Client: The target is VacJ, from Neisseriaceae. Its sequence: MYEVNRSVFIVVPREPFWQWLSNLPHSDLGDLTLAELQQDANSYLVPACQNIDEVWDEIEARTETIFAAELADWCDDESYWPDLTAELFNEWFNVQISSIVTDLADEPIEREAFADLDLNLN

The starting minibinder: LSFEERVAEEVVSLTRSGEVQTAEDVRQVFLARSREHGMTALEGVKQVRAFYRKARARLEELRAAQ

The two are predicted to dock like this:
């Protein structure tokens, strides 16, 4: 098993995020529940931190990016987005931090950049 | 054709007809087809970025063939 030069946090949706999601005009959620969203919440890596306070510093530096990433999973139309403030982020999500990450895989971590779909199809 | 390739071809057709105009429109087409394909809403959402990666070359091929 391996040590990695990363810390991790998980962005767990709270009721305000669920209300926003449930009120989107194009959302077909089926029988999805907030509890199901919370069971498989998104994880984010940051540079390795020595303690929880340092992980919070990394989060605070990137709050707008993290908030946007969470909203974009469900709606890419920014006209439906709230202001991406730290205050709303903390109301809409519970952040769960783990400063030590252990890699149990034999292969090195691989990374692929996010690719946007090219919308110049016309 | 794979599922992603079929959705990619549909997106091109809908873009040419003007029914798809934005990234959100593309995302909604993929999500609708993923539900028809037997995926849950959450599974579909988590696959959108994988769809973009796998379908990108196919979409470029279709655009170049115009």

Consultant: Every structure and every change in binding discussed here is predicted, not measured.

Client: Is the binder mutant with glutamate 24 to phenylalanine, arginine 35 to glutamate and lysine 46 to arginine an improvement over the start?

Consultant: No, it's predicted to be on par, so the start remains the incumbent. In helix 2, Phe24 loses a hydrogen bond to the target's Asp76 backbone, and Glu35 replaces a salt bridge to target Asp28 with a like charge. In helix 3, Arg46 gains salt bridges to target Asp40 and Asp73, which may offset those losses.

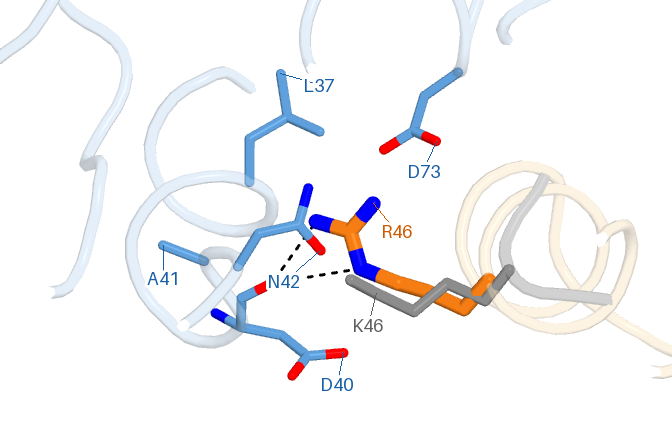
Lysine 46 to arginine, with the old side chain gray, the new one orange, and target residues including Asp40, Asn42 and Asp73 blue. Dashes in these pictures mark polar contacts in a single prediction; the text goes by what most predictions agree on, which may be fewer bonds.

Client: Tell me whether valine 45 to proline with arginine 56 to lysine gains or loses affinity.

Consultant: It loses a great deal of predicted affinity. Both sit in helix 3, where Val45 rests against target Asp73 and Trp74, while Arg56 only grazes the target. The mutant has no reliable bound structure. I suspect the proline, which lacks the backbone NH a helix needs.

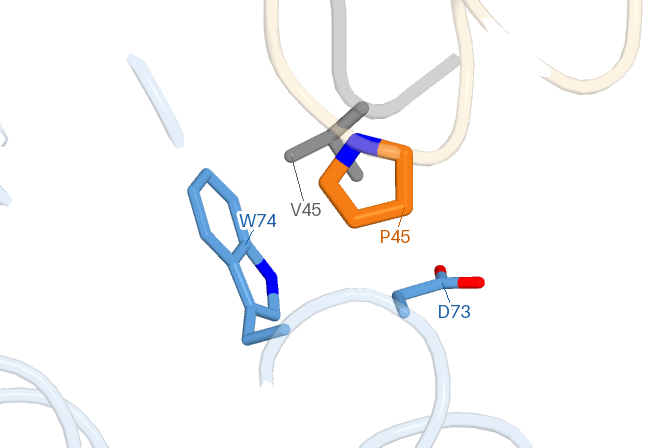
Valine 45 to proline, beside target Asp73 and Trp74.

Client: Is binding enhanced by alanine 23 to glutamine with alanine 41 to valine?

Consultant: Yes, enhanced in the prediction, and this becomes the incumbent. In helix 2, Ala23 hardly reaches the target, whereas Gln23 meets its Asp116 and hydrogen-bonds to its Leu117 backbone. In helix 3, Val41 offers target Leu29 more nonpolar surface than alanine does. Either could be responsible.

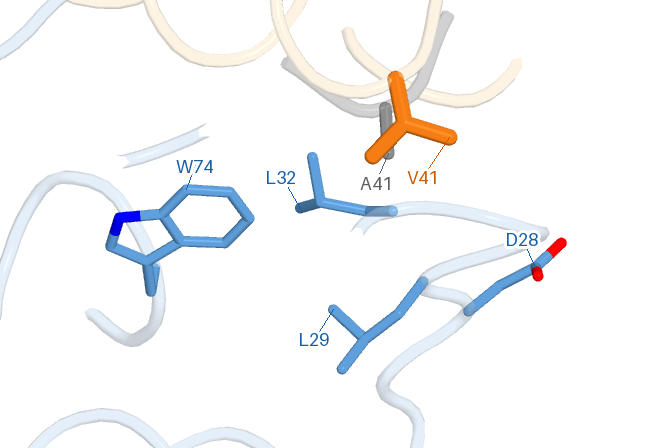
Alanine 41 to valine, near target Leu29, Leu32 and Trp74.

Client: Any binding penalty from arginine 27 to methionine, leucine 42 to asparagine and tyrosine 52 to asparagine?

Consultant: Yes, a predicted penalty. In the incumbent, Arg27 hydrogen-bonds to the backbone of target Asp73 and Trp74, Leu42 nestles against target Leu32 and Trp74, and Tyr52 covers target Leu117. The mutant's placement is too uncertain to show new contacts, but methionine cannot donate those bonds, and asparagine probably suits nonpolar partners less well.

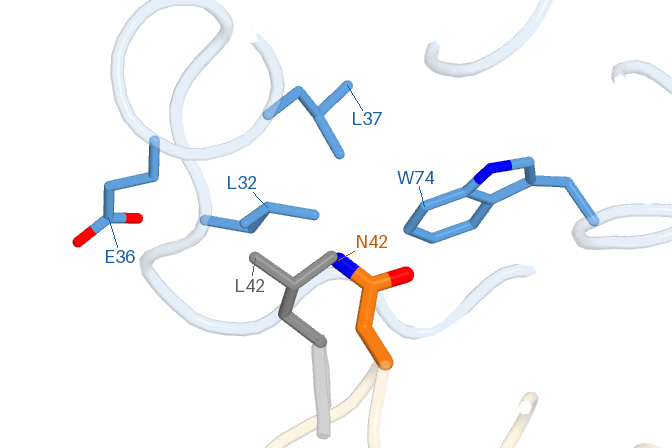
Leucine 42 to asparagine, laid onto the earlier design's pose near target Leu32, Glu36, Leu37 and Trp74.

Client: Do threonine 22 to valine, glutamine 23 to arginine and arginine 63 to asparagine improve on the incumbent?

Consultant: No, modelled binding is about level, and the incumbent stays. Arg23 gains a salt bridge to target Asp76, but Asn63, late in helix 3, gives up one to target Asp118, so the two may cancel. Loop position 22 only brushes target Leu119 either way.

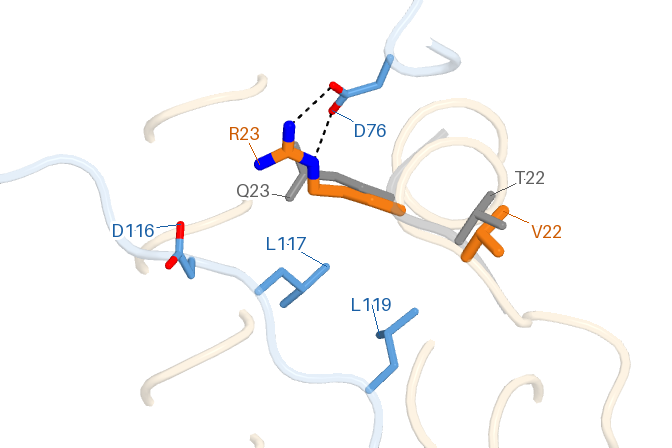
Glutamine 23 to arginine and threonine 22 to valine, with target Asp76, Asp116, Leu117 and Leu119.

Client: Does arginine 16 to tyrosine gain or lose affinity?

Consultant: Neither; predicted affinity is about the same, so it isn't kept. Arg16, in helix 1, scarcely meets target Leu121, while Tyr16 hydrogen-bonds to that residue's backbone. Binder Tyr52 meanwhile loses contact with target Leu117, perhaps erasing any benefit.

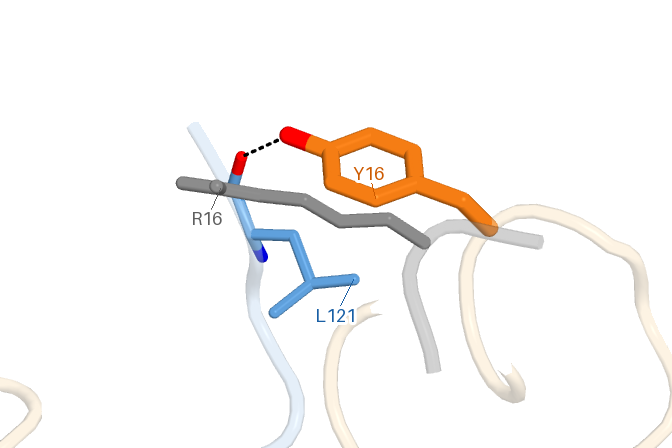
Arginine 16 to tyrosine, beside target Leu121.

Client: Is binding enhanced by valine 41 to phenylalanine with arginine 49 to lysine?

Consultant: No, computed binding is diminished. Phe41 reaches target Trp74 as well as Leu29. Lys49, also in helix 3, keeps arginine's contacts with target Asp73 and Phe114 but drops a hydrogen bond to the target's Ala69 backbone. Binder Glu24 also loses its hold on target Cys75 and Asp76. Either the bulky ring or the shorter lysine might shift the fit.

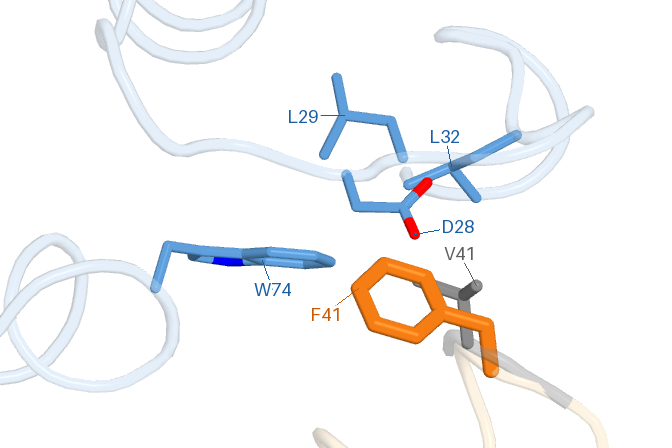
Valine 41 to phenylalanine, near target Leu29, Leu32 and Trp74.

Client: Any binding penalty from valine 41 to leucine?

Consultant: None predicted, and no bonus either, so valine stays. Both lean on target Leu29, and the extra carbon finds no new partner. Binder Arg35 loses its salt bridge to target Asp28 without an evident net cost.

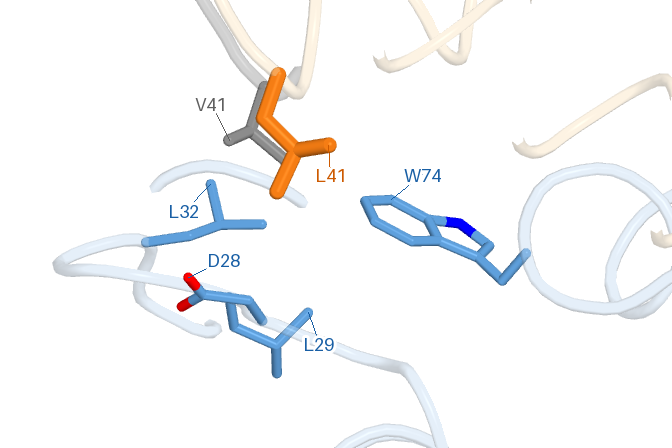
Valine 41 to leucine, near target Asp28, Leu29 and Trp74.

Client: Is glutamine 23 to alanine an improvement over the incumbent?

Consultant: No, it's computed to be on par, and Gln23 stays. Alanine gives up the contacts with target Asp116 and Leu117 and touches target Asp76, while binder Thr15, Val26 and Leu59 pick up contacts with the target's C-terminal leucines. Since glutamine is dispensable, Val41 probably accounts for more of their joint gain.

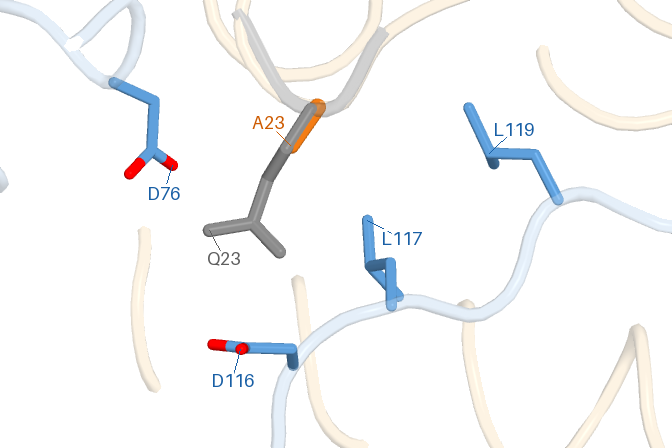
Glutamine 23 to alanine, among target Asp76, Asp116, Leu117 and Leu119.

Client: Tell me whether glutamate 24 to lysine with lysine 54 to valine gains or loses affinity.

Consultant: It gains predicted affinity and becomes the incumbent. The direct contacts don't explain why: Lys24 loses most of glutamate's contact with target residues 75 to 77, and position 54, in helix 3, has no stable target partner before or after. Elsewhere, binder Arg56 gains a salt bridge to target Glu112, while binder Arg27 lets go of target Trp74.

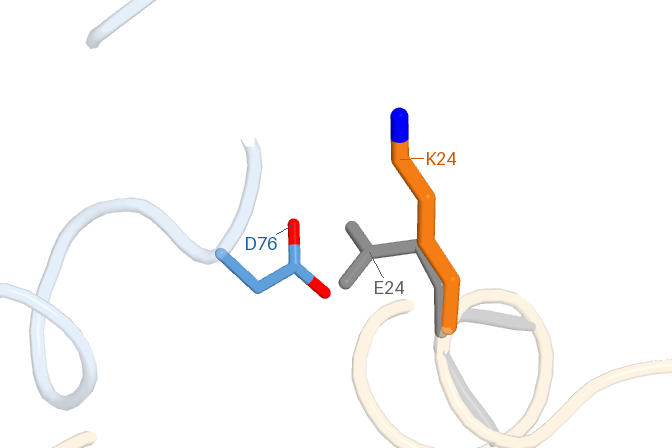
Glutamate 24 to lysine beside target Asp76, with the old binder laid onto the new pose.

Client: Is binding enhanced by valine 20 to alanine, leucine 42 to asparagine and lysine 46 to glycine?

Consultant: No, it's essentially unaltered in the model, so none is kept. Loop residue 20 has little contact to lose. Gly46 abandons target Asp40 and Asn42, and the binder's Asn42 loses leucine's contact with target Leu37 and Trp74. New hydrogen bonds to target Glu36, from binder Asn42 and Thr40, may compensate.

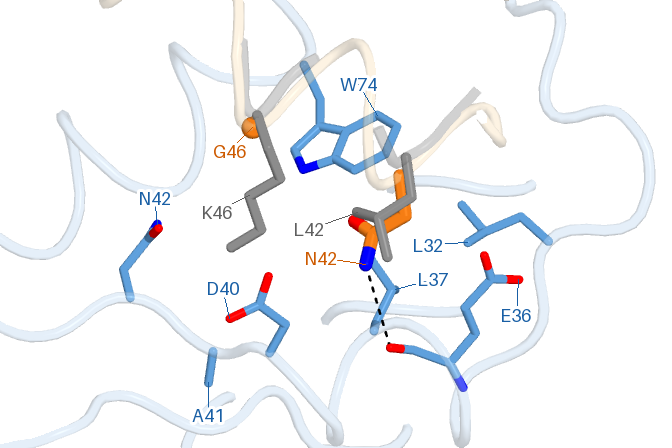
Leucine 42 to asparagine and lysine 46 to glycine, with target Leu32, Glu36, Asp40 and Trp74.

Client: Any binding penalty from lysine 46 to tyrosine?

Consultant: Yes, a penalty is expected. Tyr46 keeps the contacts with target Asp40 but loses the hydrogen bond to target Asn42, and binder Leu42 parts from target Glu36. Lost charge may matter, but glycine is tolerated here alongside other substitutions, so the ring's bulk may also be at fault.

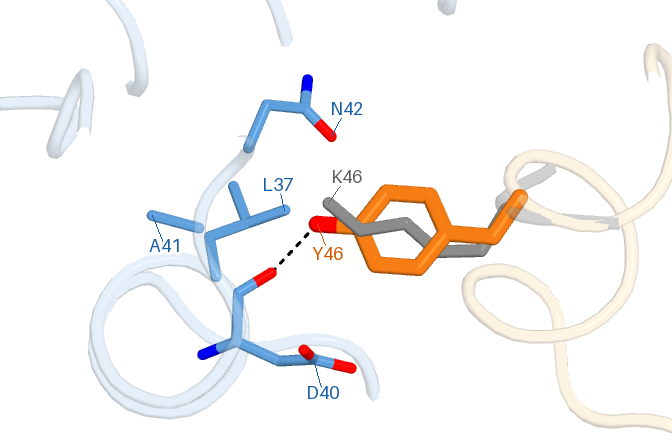
Lysine 46 to tyrosine, near target Leu37, Asp40 and Asn42.

Client: Is arginine 56 to lysine, by itself, an improvement over the incumbent?

Consultant: Yes, a predicted improvement, and it is carried forward. Arg56 forms a salt bridge with target Glu112 and contacts target Ala115 and Leu117; Lys56 merely rests against Ala115, so the contacts don't account for the gain. The result does strengthen the case against proline 45 in their earlier pairing.

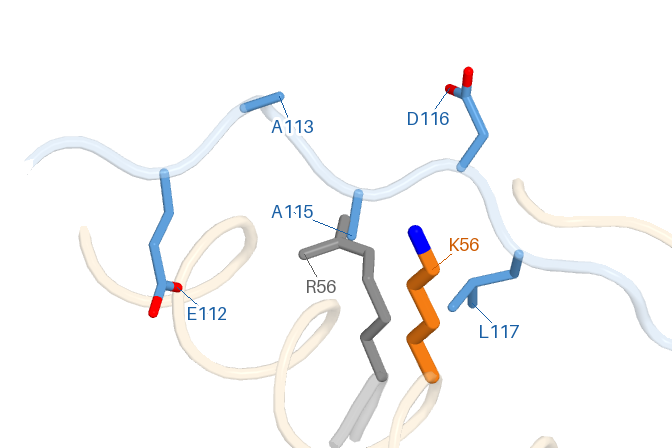
Arginine 56 to lysine, near target Glu112, Ala115 and Leu117.

Client: Does the mutant with valine 12 to alanine, threonine 15 to glycine and lysine 46 to leucine gain or lose affinity?

Consultant: It loses heavily in the prediction. In helix 1, Ala12 moves against target Leu121, but Gly15 gives up nearly all of threonine's contact with target Leu119 and Leu121. Leu46 still touches target Asp40, without lysine's hydrogen bonds. Glycine may also loosen the helix, though the blame can't be apportioned.

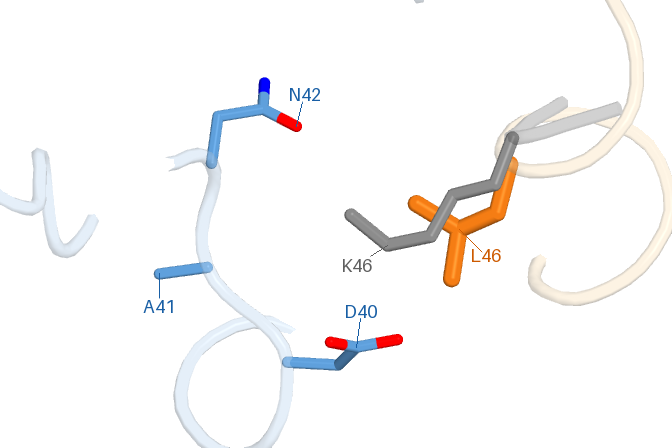
Lysine 46 to leucine, beside target Asp40, Ala41 and Asn42.

Client: Is binding enhanced by glutamine 23 to arginine, lysine 24 to glutamate and valine 41 to alanine?

Consultant: Yes, modelled binding is enhanced, making this the incumbent. Arg23 trades target Leu117 for a salt bridge to target Asp76 and a hydrogen bond to the target's Ala115 backbone. Glu24 regains target residues 75 to 77. Ala41 keeps target Leu29 but leaves target Trp74, which binder Arg27 engages again. Two of these reverse substitutions from earlier gains, suggesting that their value depends on their neighbours.

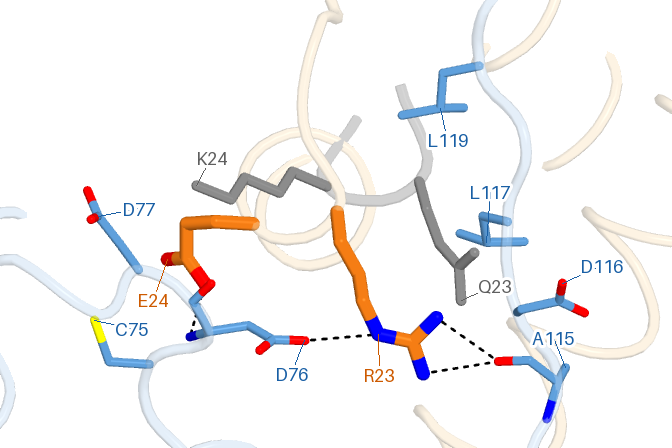
Glutamine 23 to arginine and lysine 24 to glutamate, with target Cys75, Asp76, Asp77 and Ala115.

Client: Any binding penalty from threonine 22 to leucine, arginine 49 to tyrosine and arginine 63 to histidine?

Consultant: Yes, a large predicted penalty. Thr22 is peripheral, but Arg49 and Arg63 form salt bridges with target Asp73 and Asp118 respectively. No trustworthy complex emerges for the mutant, so I can only infer that removing these positive charges weakens the match to an acidic surface.

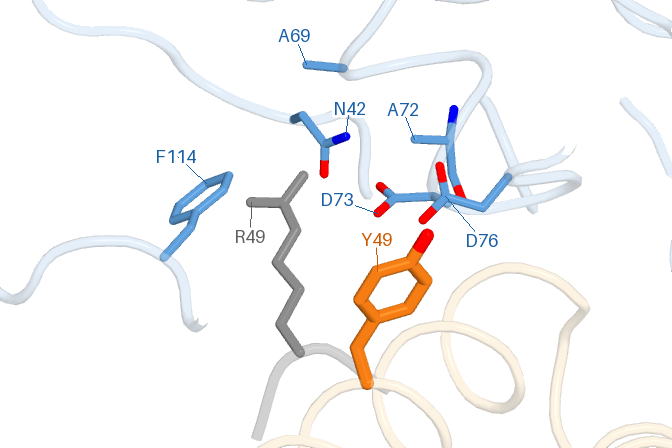
Arginine 49 to tyrosine, laid onto the earlier design's pose near target Ala69, Asp73 and Phe114.

Client: Is arginine 23 to lysine with alanine 41 to leucine an improvement?

Consultant: No, it's predicted to be on par, and the incumbent holds. Lys23 still reaches target Asp76 and Ala115, though without the salt bridge, while Leu41 adds contact with target Trp74. A little more packing may balance a weaker charge pairing.

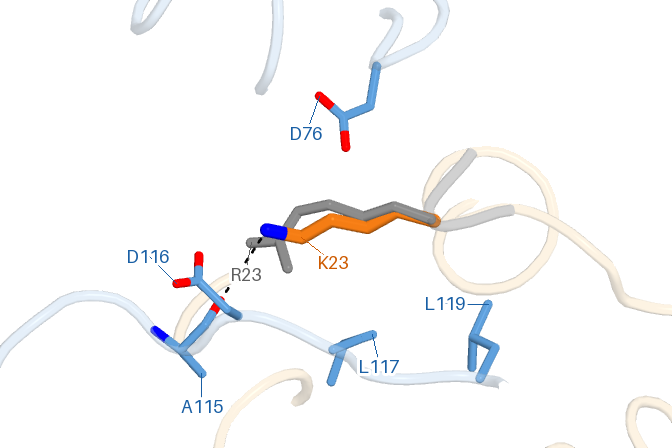
Arginine 23 to lysine, among target Asp76, Ala115 and Leu117.

Client: Tell me whether valine 26 to phenylalanine gains or loses affinity.

Consultant: Its computed affinity falls sharply. From helix 2, both side chains contact target Leu117 and Leu119. With phenylalanine, binder Thr15 loses target Leu119 and binder Tyr52 gains a hydrogen bond to target Asp76. Those modest shifts hardly explain so large a loss, but the ring plausibly crowds a space that suits valine.

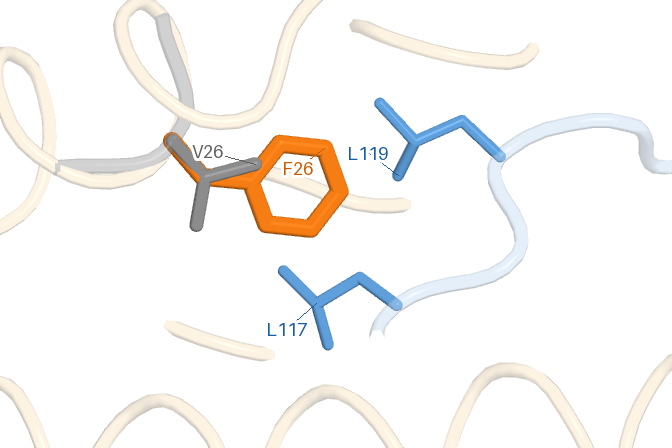
Valine 26 to phenylalanine, beside target Leu117 and Leu119.

Client: Which design comes out best overall?

Consultant: The incumbent, which is predicted to bind far better than the start. Its net substitutions are alanine 23 to arginine, lysine 54 to valine and arginine 56 to lysine. Its sequence: LSFEERVAEEVVSLTRSGEVQTREDVRQVFLARSREHGMTALEGVKQVRAFYRVAKARLEELRAAQ

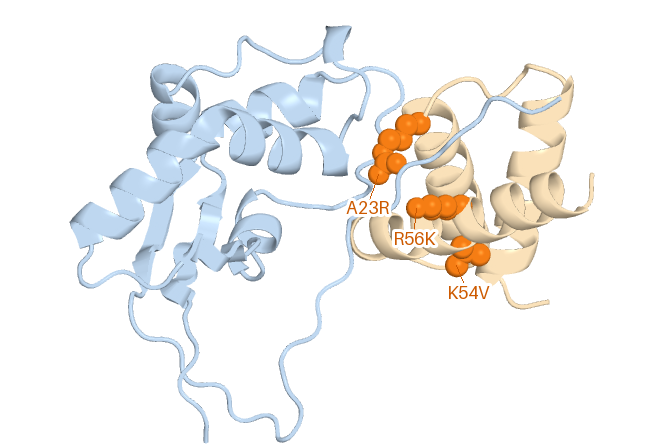
The whole final complex, with the target pale blue, the binder pale orange, and side chains that differ from the start as orange spheres.

Client: What does this target want from a binder?

Consultant: The predictions favor positive side chains facing its aspartates: binder Arg23 at target Asp76, Lys46 at Asp40, Arg49 at Asp73 and Arg63 at Asp118, though most of that evidence comes from combined substitutions. Charge isn't everything. Binder Glu24 and Arg27 hydrogen-bond to the target backbone between residues 73 and 76, and lysine outperforms arginine at binder position 56 despite losing a salt bridge.

They also favor well-fitted packing. Binder Thr15, Val26, Tyr52 and Leu59 hold the target's Leu117, Leu119 and Leu121, while binder Ala41, Leu42 and Val45 cover its Leu29, Leu32 and Trp74. Binder position 41 accepts alanine, valine or leucine, depending on context.

They argue against phenylalanine at binder position 26 and tyrosine at 46, probably against proline at 45, and less certainly against glycine at 15 or removing Arg49 and Arg63 together. An added contact alone is a poor guide to predicted affinity, so check what the rest of the interface gives up for it.